Interviewer: The target is a phosphoribosyltransferase domain-containing protein from Bacteroidota.

Target sequence: MSTRTQLKNHHEIRVIFQRMALEIAESFAEYEDLYFVAINERGMSIALELNHELDRILPDCNISLGNVRASEDYKWEGILPNMVAISTPVIIVDDVIHSGGTAMQVLVDLYEHGFEIIRTAFLAQREHRDYPIQANFVGVSIATTLQEHVFFNNEDPGDLQLYLI

Starting binder: SEERAIAKKFVRKIADAIRADKEAEEAGDEEAANIYYIEAVYLIRFALKYPEYRKVLIKYYKDNKELFASKGYKDERKAIEKAIKED

Predicted structure:
């Protein structure tokens, strides 16, 4: 039997994506371009969900999608930083942030490249982190014990789930 | 419809990535070509998961098979063809 505790069901997660997209749009309504840098495959899934919602809200905004495979030798894929104007707002995207170390490394790399506006978007964050990375756009903030882990499952796009394990 | 317009914008993003891959290959820029190839693959796989995107992708694929013809997209062509049979 499952030892999982459900945090958010499909409907609640769709509402969270819509709210996060509205917050991003409010921050960047005057920009014609945005650049999402997703962390790993799960981060890319979140970036694509936010892109879907933003295409409704900002139909004329062009969203470029890059990916960092932090769990696989820290490899950059998709649209690379050198392909994007440094005046373009960059949003680092991940599904769940625990320590913040990977997001901090990506932020440093983008900063060193010269990006003028760097923000973060996480579907879920733990309230206690080892690194001082605060999300600018947060789906949910979750108080956990040290042994609890937040998990996002999007294998079925019609049955999205957030769990504590 | 609004959902169809959103799906068409997304499929255009796929097509643009495939064209950029091809253009980079023709220019001899293997690194850029691989970058655009990976982007296109991600976008195709995402589109196949969502019914409204999937339908628009299938229609676009049927009308533009040449764009998807390169060896690199063999698995994606198979996934799209499977989706056609299931619909």
């Amino acid at each position: 039997m499952s030892t999982r505790t459900q945090l958010k069901n499909h409907h609640e997660i769709r509402v969270i994506f819509q709210r996060m997209a509205l917050e991003i749009a409010e921050s960047f309504a005057e920009y014609e371009d945005l650049y999402f840098v997703a962390i790993n495959e799960r981060g890319m899934s979140i970036a694509l969900e936010l892109n879907h919602e933003l295409d409704r809200i900002l139909p004329d905004c062009n969203i470029s999608l890059g990916n960092v495979r932090a769990s696989e030798d820290y490899k950059w894929e998709g649209i690379l930083p050198n392909m994007v104007a440094i005046s373009t707002p960059v949003i680092i995207v991940d599904d769940v942030i625990h320590s913040g170390g990977t997001a901090m490394q990506v932020l440093v790399d983008l900063y060193e490249h010269g990006f003028e506006i760097i923000r973060t978007a996480f579907l879920a964050q733990r309230e206690h982190r080892d690194y001082p990375i605060q999300a600018n756009f947060v789906g949910v903030s979750i108080a956990t014990t040290l042994q609890e882990h937040v998990f996002f499952n999007n294998e079925d796009p019609g049955d999205l789930q957030l769990y504590l394990i | 419809s609004e959902e169809r317009a959103i799906a068409k914008k997304f499929v255009r993003k796929i097509a643009d990535a495939i064209r950029a891959d091809k253009e980079a290959e023709e220019a001899g820029d293997e690194e850029a070509a691989n970058i655009y190839y990976i982007e296109a693959v991600y976008l195709i796989r995402f589109a196949l998961k969502y019914p409204e995107y999937r339908k628009v992708l299938i229609k676009y694929y049927k009308d533009n098979k040449e764009l998807f013809a390169s060896k690199g997209y063999k698995d994606e062509r198979k996934a799209i063809e499977k989706a056609i049979k299931e619909d």

Designer: Every structure and outcome here comes from computation, and none from experiment.

Interviewer: The first trial is E2L/E39V/Y50D. Binder E2 grazes target R56, E39 in helix 2 rests against target I79, and Y50 in a loop hydrogen-bonds to target E49. What happens?

Designer: Predicted binding is far weaker, with no reliable pose. Aspartate at 50 may be repelled by target E49, but the three changes can't be separated.

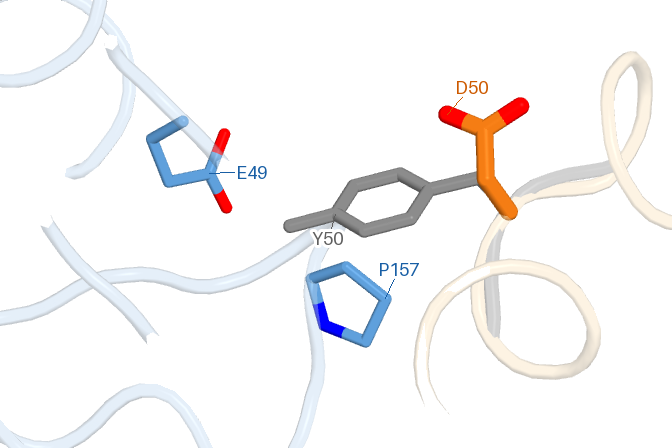
Y50D near target E49 and P157, with the variant overlaid on the parent's pose, the old side chain gray, the new one orange and target residues blue. Dashes in these pictures mark polar contacts in a single prediction; the description keeps to bonds found in a majority of the models.

Interviewer: What about E3L/I6T/Y53R? Binder E3 has no lasting contact, I6 lies against target D55 and R56, and Y53 leans on target H52 and hydrogen-bonds to it.

Designer: It scores far below the parent and has no dependable placement. Losing hydrophobic surface at 6 or the ring at 53 could each contribute.

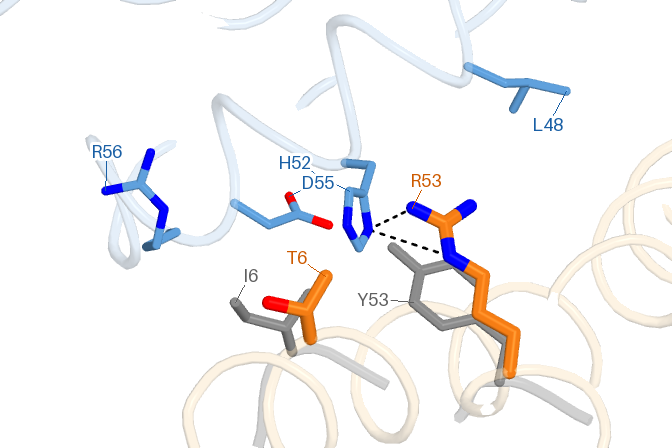
Y53R and I6T with target L48, H52, D55 and R56.

Interviewer: And I6A alone, shortening that helix 1 contact with target D55 and R56?

Designer: That is expected to hurt, and the pose is uncertain. Charged side chains have nonpolar stems, and alanine is probably too short to cover them as isoleucine does.

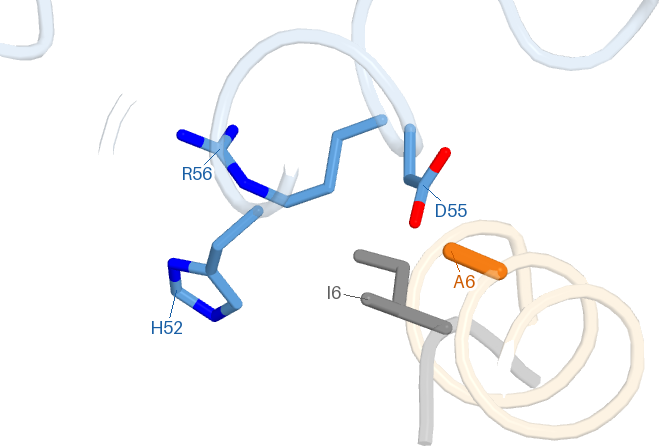
I6A with target H52, D55 and R56.

Interviewer: K49P changes the binder lysine at the end of helix 2, which touches target P157. How does it fare?

Designer: It is predicted to bind more weakly, without a clear pose. Proline lacks lysine's reach and may also distort the end of the helix.

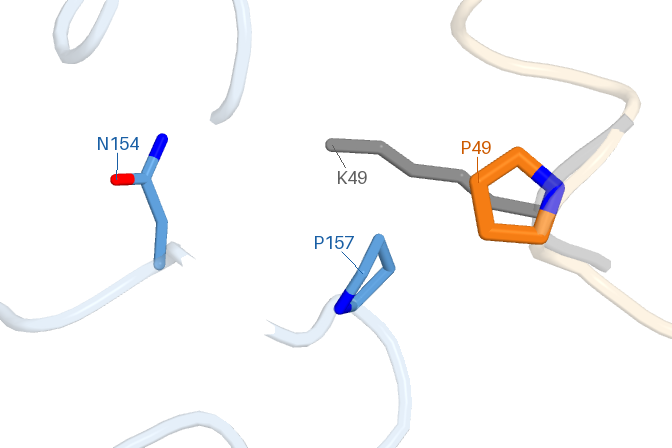
K49P with target N154 and P157.

Interviewer: Next is F10R/Y53Q. Binder F10 sits against target L48, and Y53 against target H52.

Designer: The pair is predicted to destabilize the complex greatly, and no trustworthy pose emerges. Both rings go at once, and a charged arginine seems a poor partner for leucine, though neither change is isolated.

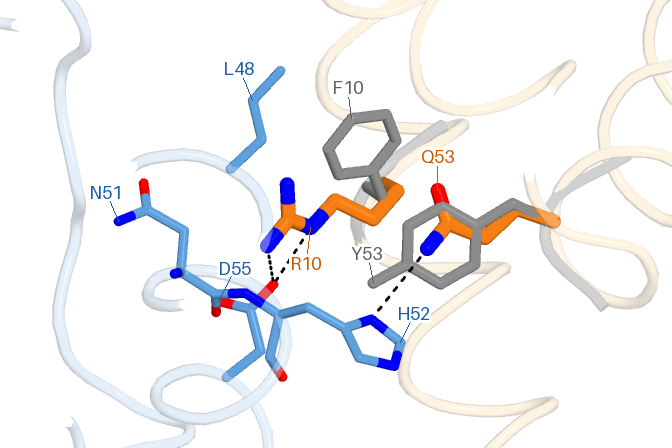
F10R and Y53Q with target L48, N51, H52 and D55.

Interviewer: I38Y/L43M/K49R is all in helix 2. Binder I38 contacts target E77, L43 brushes target L48 and L65, and K49 meets target P157. What is the result?

Designer: It scores far above the start and becomes the parent. Y38 lies against target R69, M43 lightly touches target M44, L48 and L65, and R49 keeps P157. Binder N34 gains a hydrogen bond to target E77 and Y42 settles against target N67, while Y36 leaves target I79. An aromatic ring suits an arginine neighbor, which may contribute, but the credit belongs to the set.

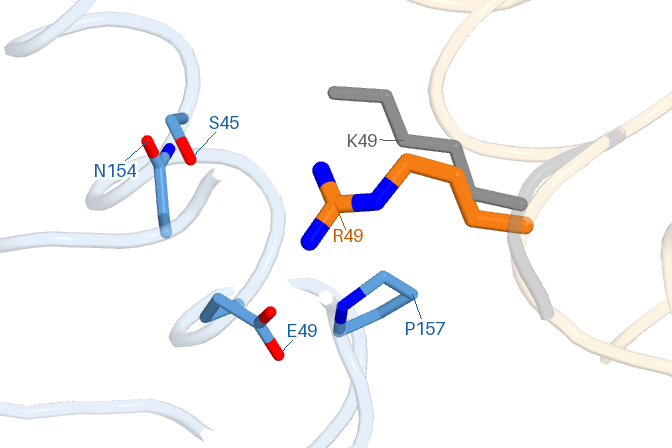
K49R with target S45, E49, N154 and P157.

Interviewer: In this parent, binder E39 only skims target L65, G66 and N67. What does E39K do?

Designer: Predicted binding is much weaker, and the binder can't be placed reliably. Such light contacts explain little. A long, positive side chain may fit badly against that target strand, or be repelled by target R69 further along it.

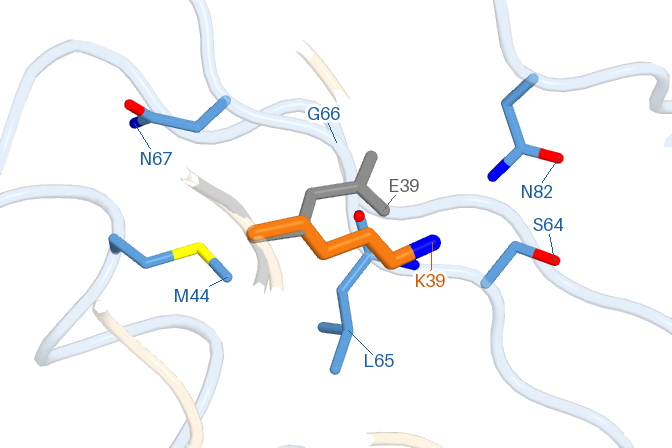
E39K, overlaid on the parent's pose, with target M44, S64, L65, G66, N67 and N82.

Interviewer: How about E2M, where the binder glutamate just reaches target R56?

Designer: It scores below the parent. Methionine grazes R56 too, while binder N34 loses its bond to target E77 and Y38 leaves target R69. The glutamate may offer useful charge attraction, but the local contact doesn't explain those distant losses.

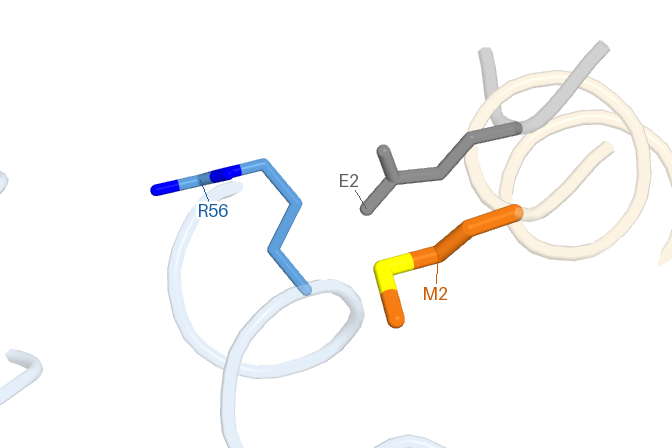
E2M with target R56.

Interviewer: Now K13T/R49E. Binder K13 hydrogen-bonds to target N51 and the backbone of target I63, and R49 rests on target P157.

Designer: This is expected to hurt badly, and it gives no credible pose. Threonine is probably too short for lysine's bonds, and the new glutamate brings negative charge toward the target's own E49. Either could be responsible.

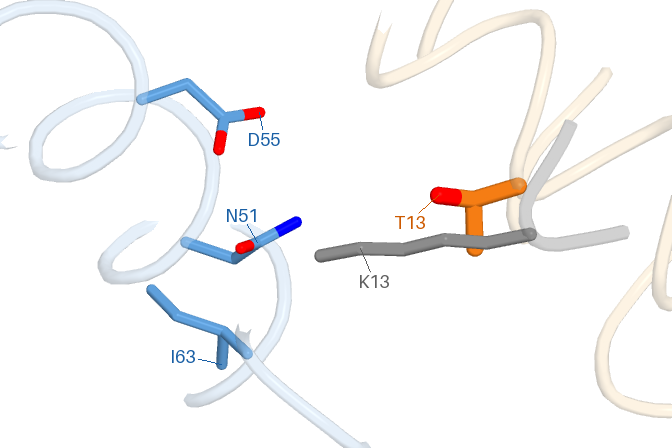
K13T with target N51, D55 and I63.

Interviewer: I35A trims a helix 2 side chain that touches target G78. What follows?

Designer: It is predicted to bind more tightly, and is carried forward. A35 now contacts target I79 and M83, although binder N34 loses its bond to target E77. The smaller side chain probably lets the helix nestle against this target loop.

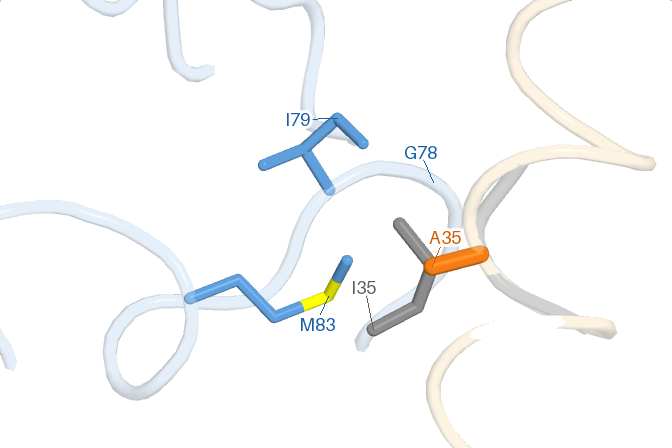
I35A with target G78, I79 and M83, the old binder overlaid on the new pose.

Interviewer: Then I6V/F46Y. Binder I6 covers target D55 and R56, and F46 lies across target L48 and E49.

Designer: It scores about level, so the parent stays. V6 keeps both partners, suggesting that a branched hydrophobe suffices where alanine doesn't. Y46 retains the ring's contacts and adds a hydrogen bond to target E49, while binder Y50 loses one to target R14.

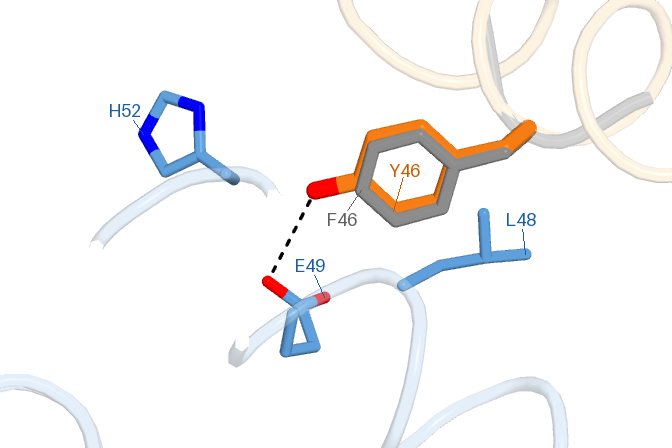
F46Y with target L48, E49 and H52.

Interviewer: What if F46Y comes with a different partner, as Y42K/F46Y? Binder Y42 lies against target M44 and N67 and hydrogen-bonds to target E77.

Designer: Predicted binding is weaker. K42 trades those contacts for a salt bridge with target E41. Y46 bonds to target E49 and also touches H52, binder Y38 picks up target N67 and G78, and Y50 again loses target R14. I suspect the missing ring at 42, since the previous trial tolerates Y46.

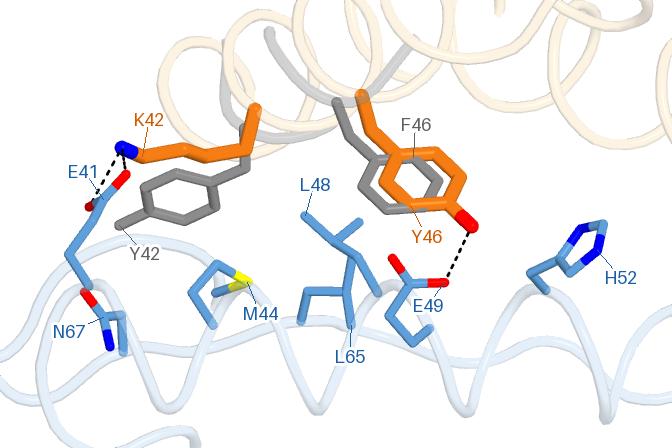
Y42K and F46Y with target E41, M44, L48, E49, H52, L65 and N67.

Interviewer: Consider E39P/Y50N. Binder E39 now touches target L65 and I79 and hydrogen-bonds to the L65 backbone. Y50 hydrogen-bonds to target R14 and E49.

Designer: Together they are predicted to stabilize the complex, making this the new parent. P39 fits against target G66 and N67, N50 only brushes target H52, and binder A35 gains target L80. A compact proline may sit closely against the strand, making up for the lost hydrogen bonds, though either change could carry the gain.

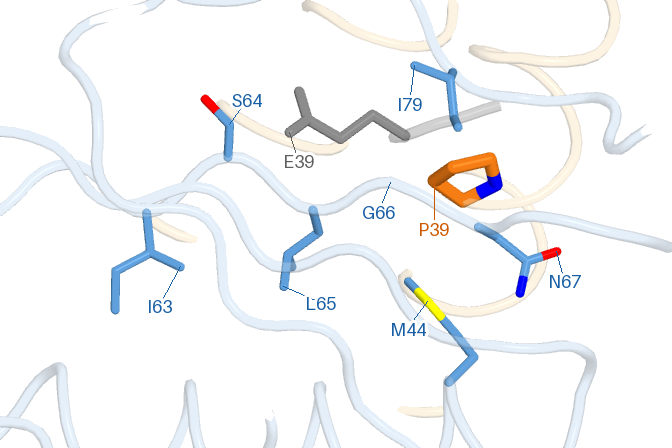
E39P with target M44, I63, S64, L65, G66, N67 and I79.

Interviewer: And F46Y/Y53K? Binder F46 now spans target L48, E49 and H52, and Y53 in helix 3 still leans on H52 and bonds to it.

Designer: Predicted binding is essentially unchanged, and the parent is kept. Y46 adds its bond to target E49. K53 keeps a hydrogen bond to H52 without the ring's packing, so the ring seems dispensable in this combination. Binder K13 gains contact with target L65 and loses its bond to target N51.

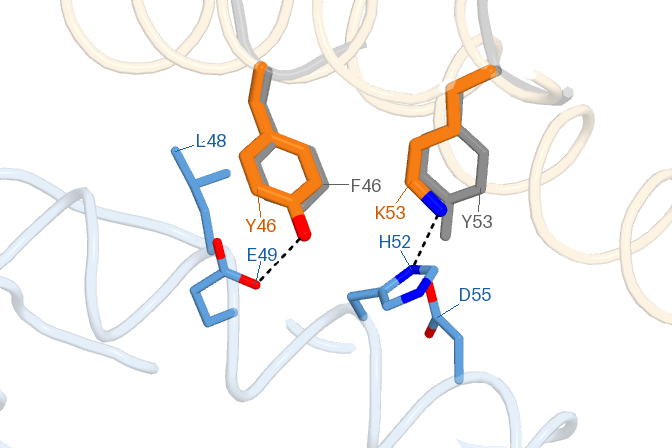
F46Y and Y53K with target L48, E49, H52 and D55.

Interviewer: What of F10I/A35L/F46Y? Binder F10 contacts target L48, A35 sits by target G78 and L80, and F46 is as before.

Designer: That scores far below the parent. I10 hardly reaches target L48 and N51, L35 keeps G78 but loses L80, and Y46 bonds to E49 but leaves H52. Binder K9 loses its bond to the target C61 backbone. New contacts elsewhere, including a salt bridge from binder R45 to target E41, don't compensate. Less reach at 10 and renewed bulk at 35 are both plausible causes.

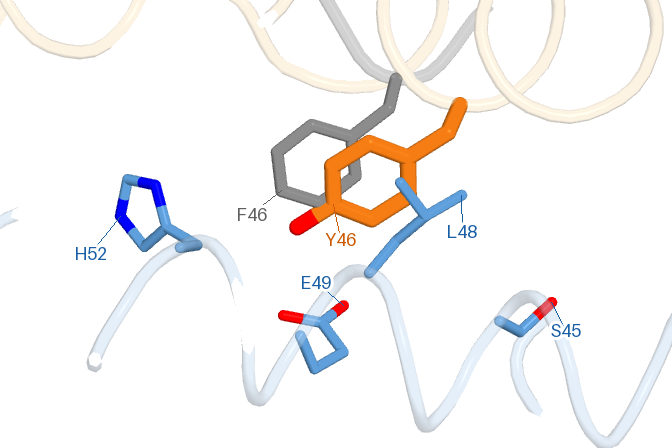
F46Y with target S45, L48, E49 and H52.

Interviewer: What does F46Y do by itself, on the ring touching target L48, E49 and H52?

Designer: It scores about the same and isn't adopted. Tyrosine keeps L48 and E49, bonds to E49 and loses H52. The bond may merely replace one with water. This also points to positions 10 and 35 for the previous trial's drop.

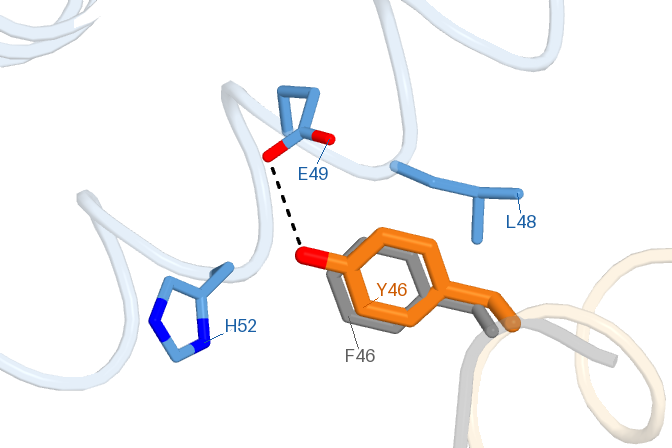
F46Y with target L48, E49 and H52.

Interviewer: And Y42K by itself? In this parent the binder tyrosine lies against target E41, M44 and N67.

Designer: It is predicted to bind far more weakly. K42 forms a salt bridge with E41 and still touches M44, but the pose shifts. Binder F10 leaves target L48, K13 swaps the target I63 backbone for a salt bridge with D55, and A35 moves from target G78 to M83. The broad ring probably holds the binder in position in a way a flexible lysine can't.

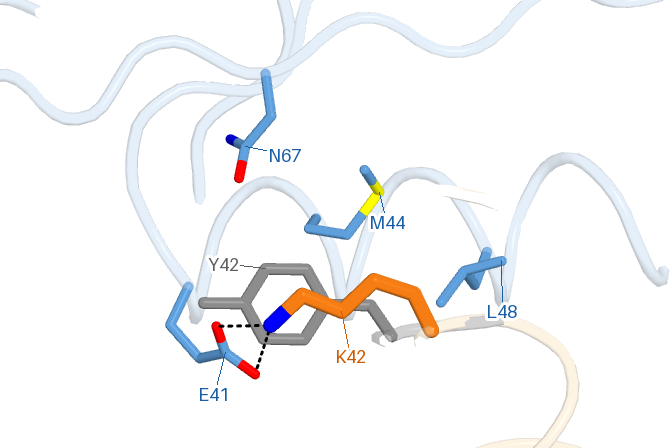
Y42K with target E41, M44, L48 and N67.

Interviewer: Which design is best overall?

Designer: The one carrying I35A/I38Y/E39P/L43M/K49R/Y50N. It scores far above the start, and its interface is predicted with confidence.

Final binder: SEERAIAKKFVRKIADAIRADKEAEEAGDEEAANAYYYPAVYMIRFALRNPEYRKVLIKYYKDNKELFASKGYKDERKAIEKAIKED

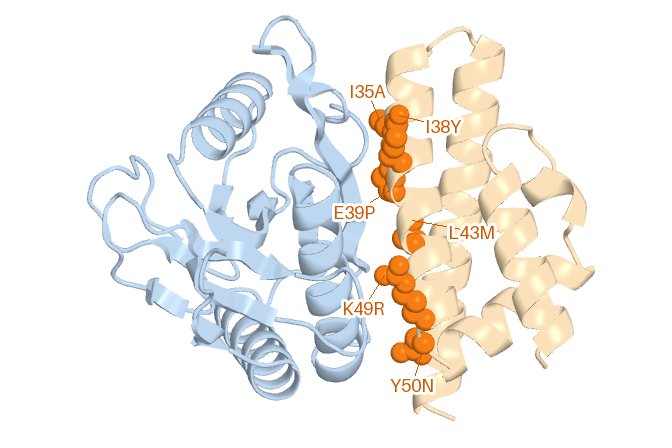
The whole final complex, with the target pale blue, the binder pale orange and side chains that differ from the start as orange spheres.

Interviewer: So what does this target want from a binder?

Designer: On binder helix 1, the predictions favor a branched hydrophobe at 6 against target D55 and R56, and phenylalanine at 10 against target L48. The lysines at 9 and 13 reach the target backbone at P59, C61 and I63, with K9 also pairing with D55.

On helix 2, they favor a small residue at 35 beside target G78 and L80, tyrosine at 42 over target E41, M44 and N67, and either phenylalanine or tyrosine at 46 across target L48 and E49. Y38 by target R69, P39 by G66 and N67, M43 by L65 and R49 by P157 are favored too, but only as parts of combined changes. Position 53 meets target H52 and seems to accept tyrosine or lysine.

They disfavor methionine at 2, alanine at 6, lysine at 39 or 42 and proline at 49. With less certainty, they argue against losing the ring at 10 and placing acids at 49 or 50. An added hydrogen bond or salt bridge is not enough here, and close fit appears to matter more.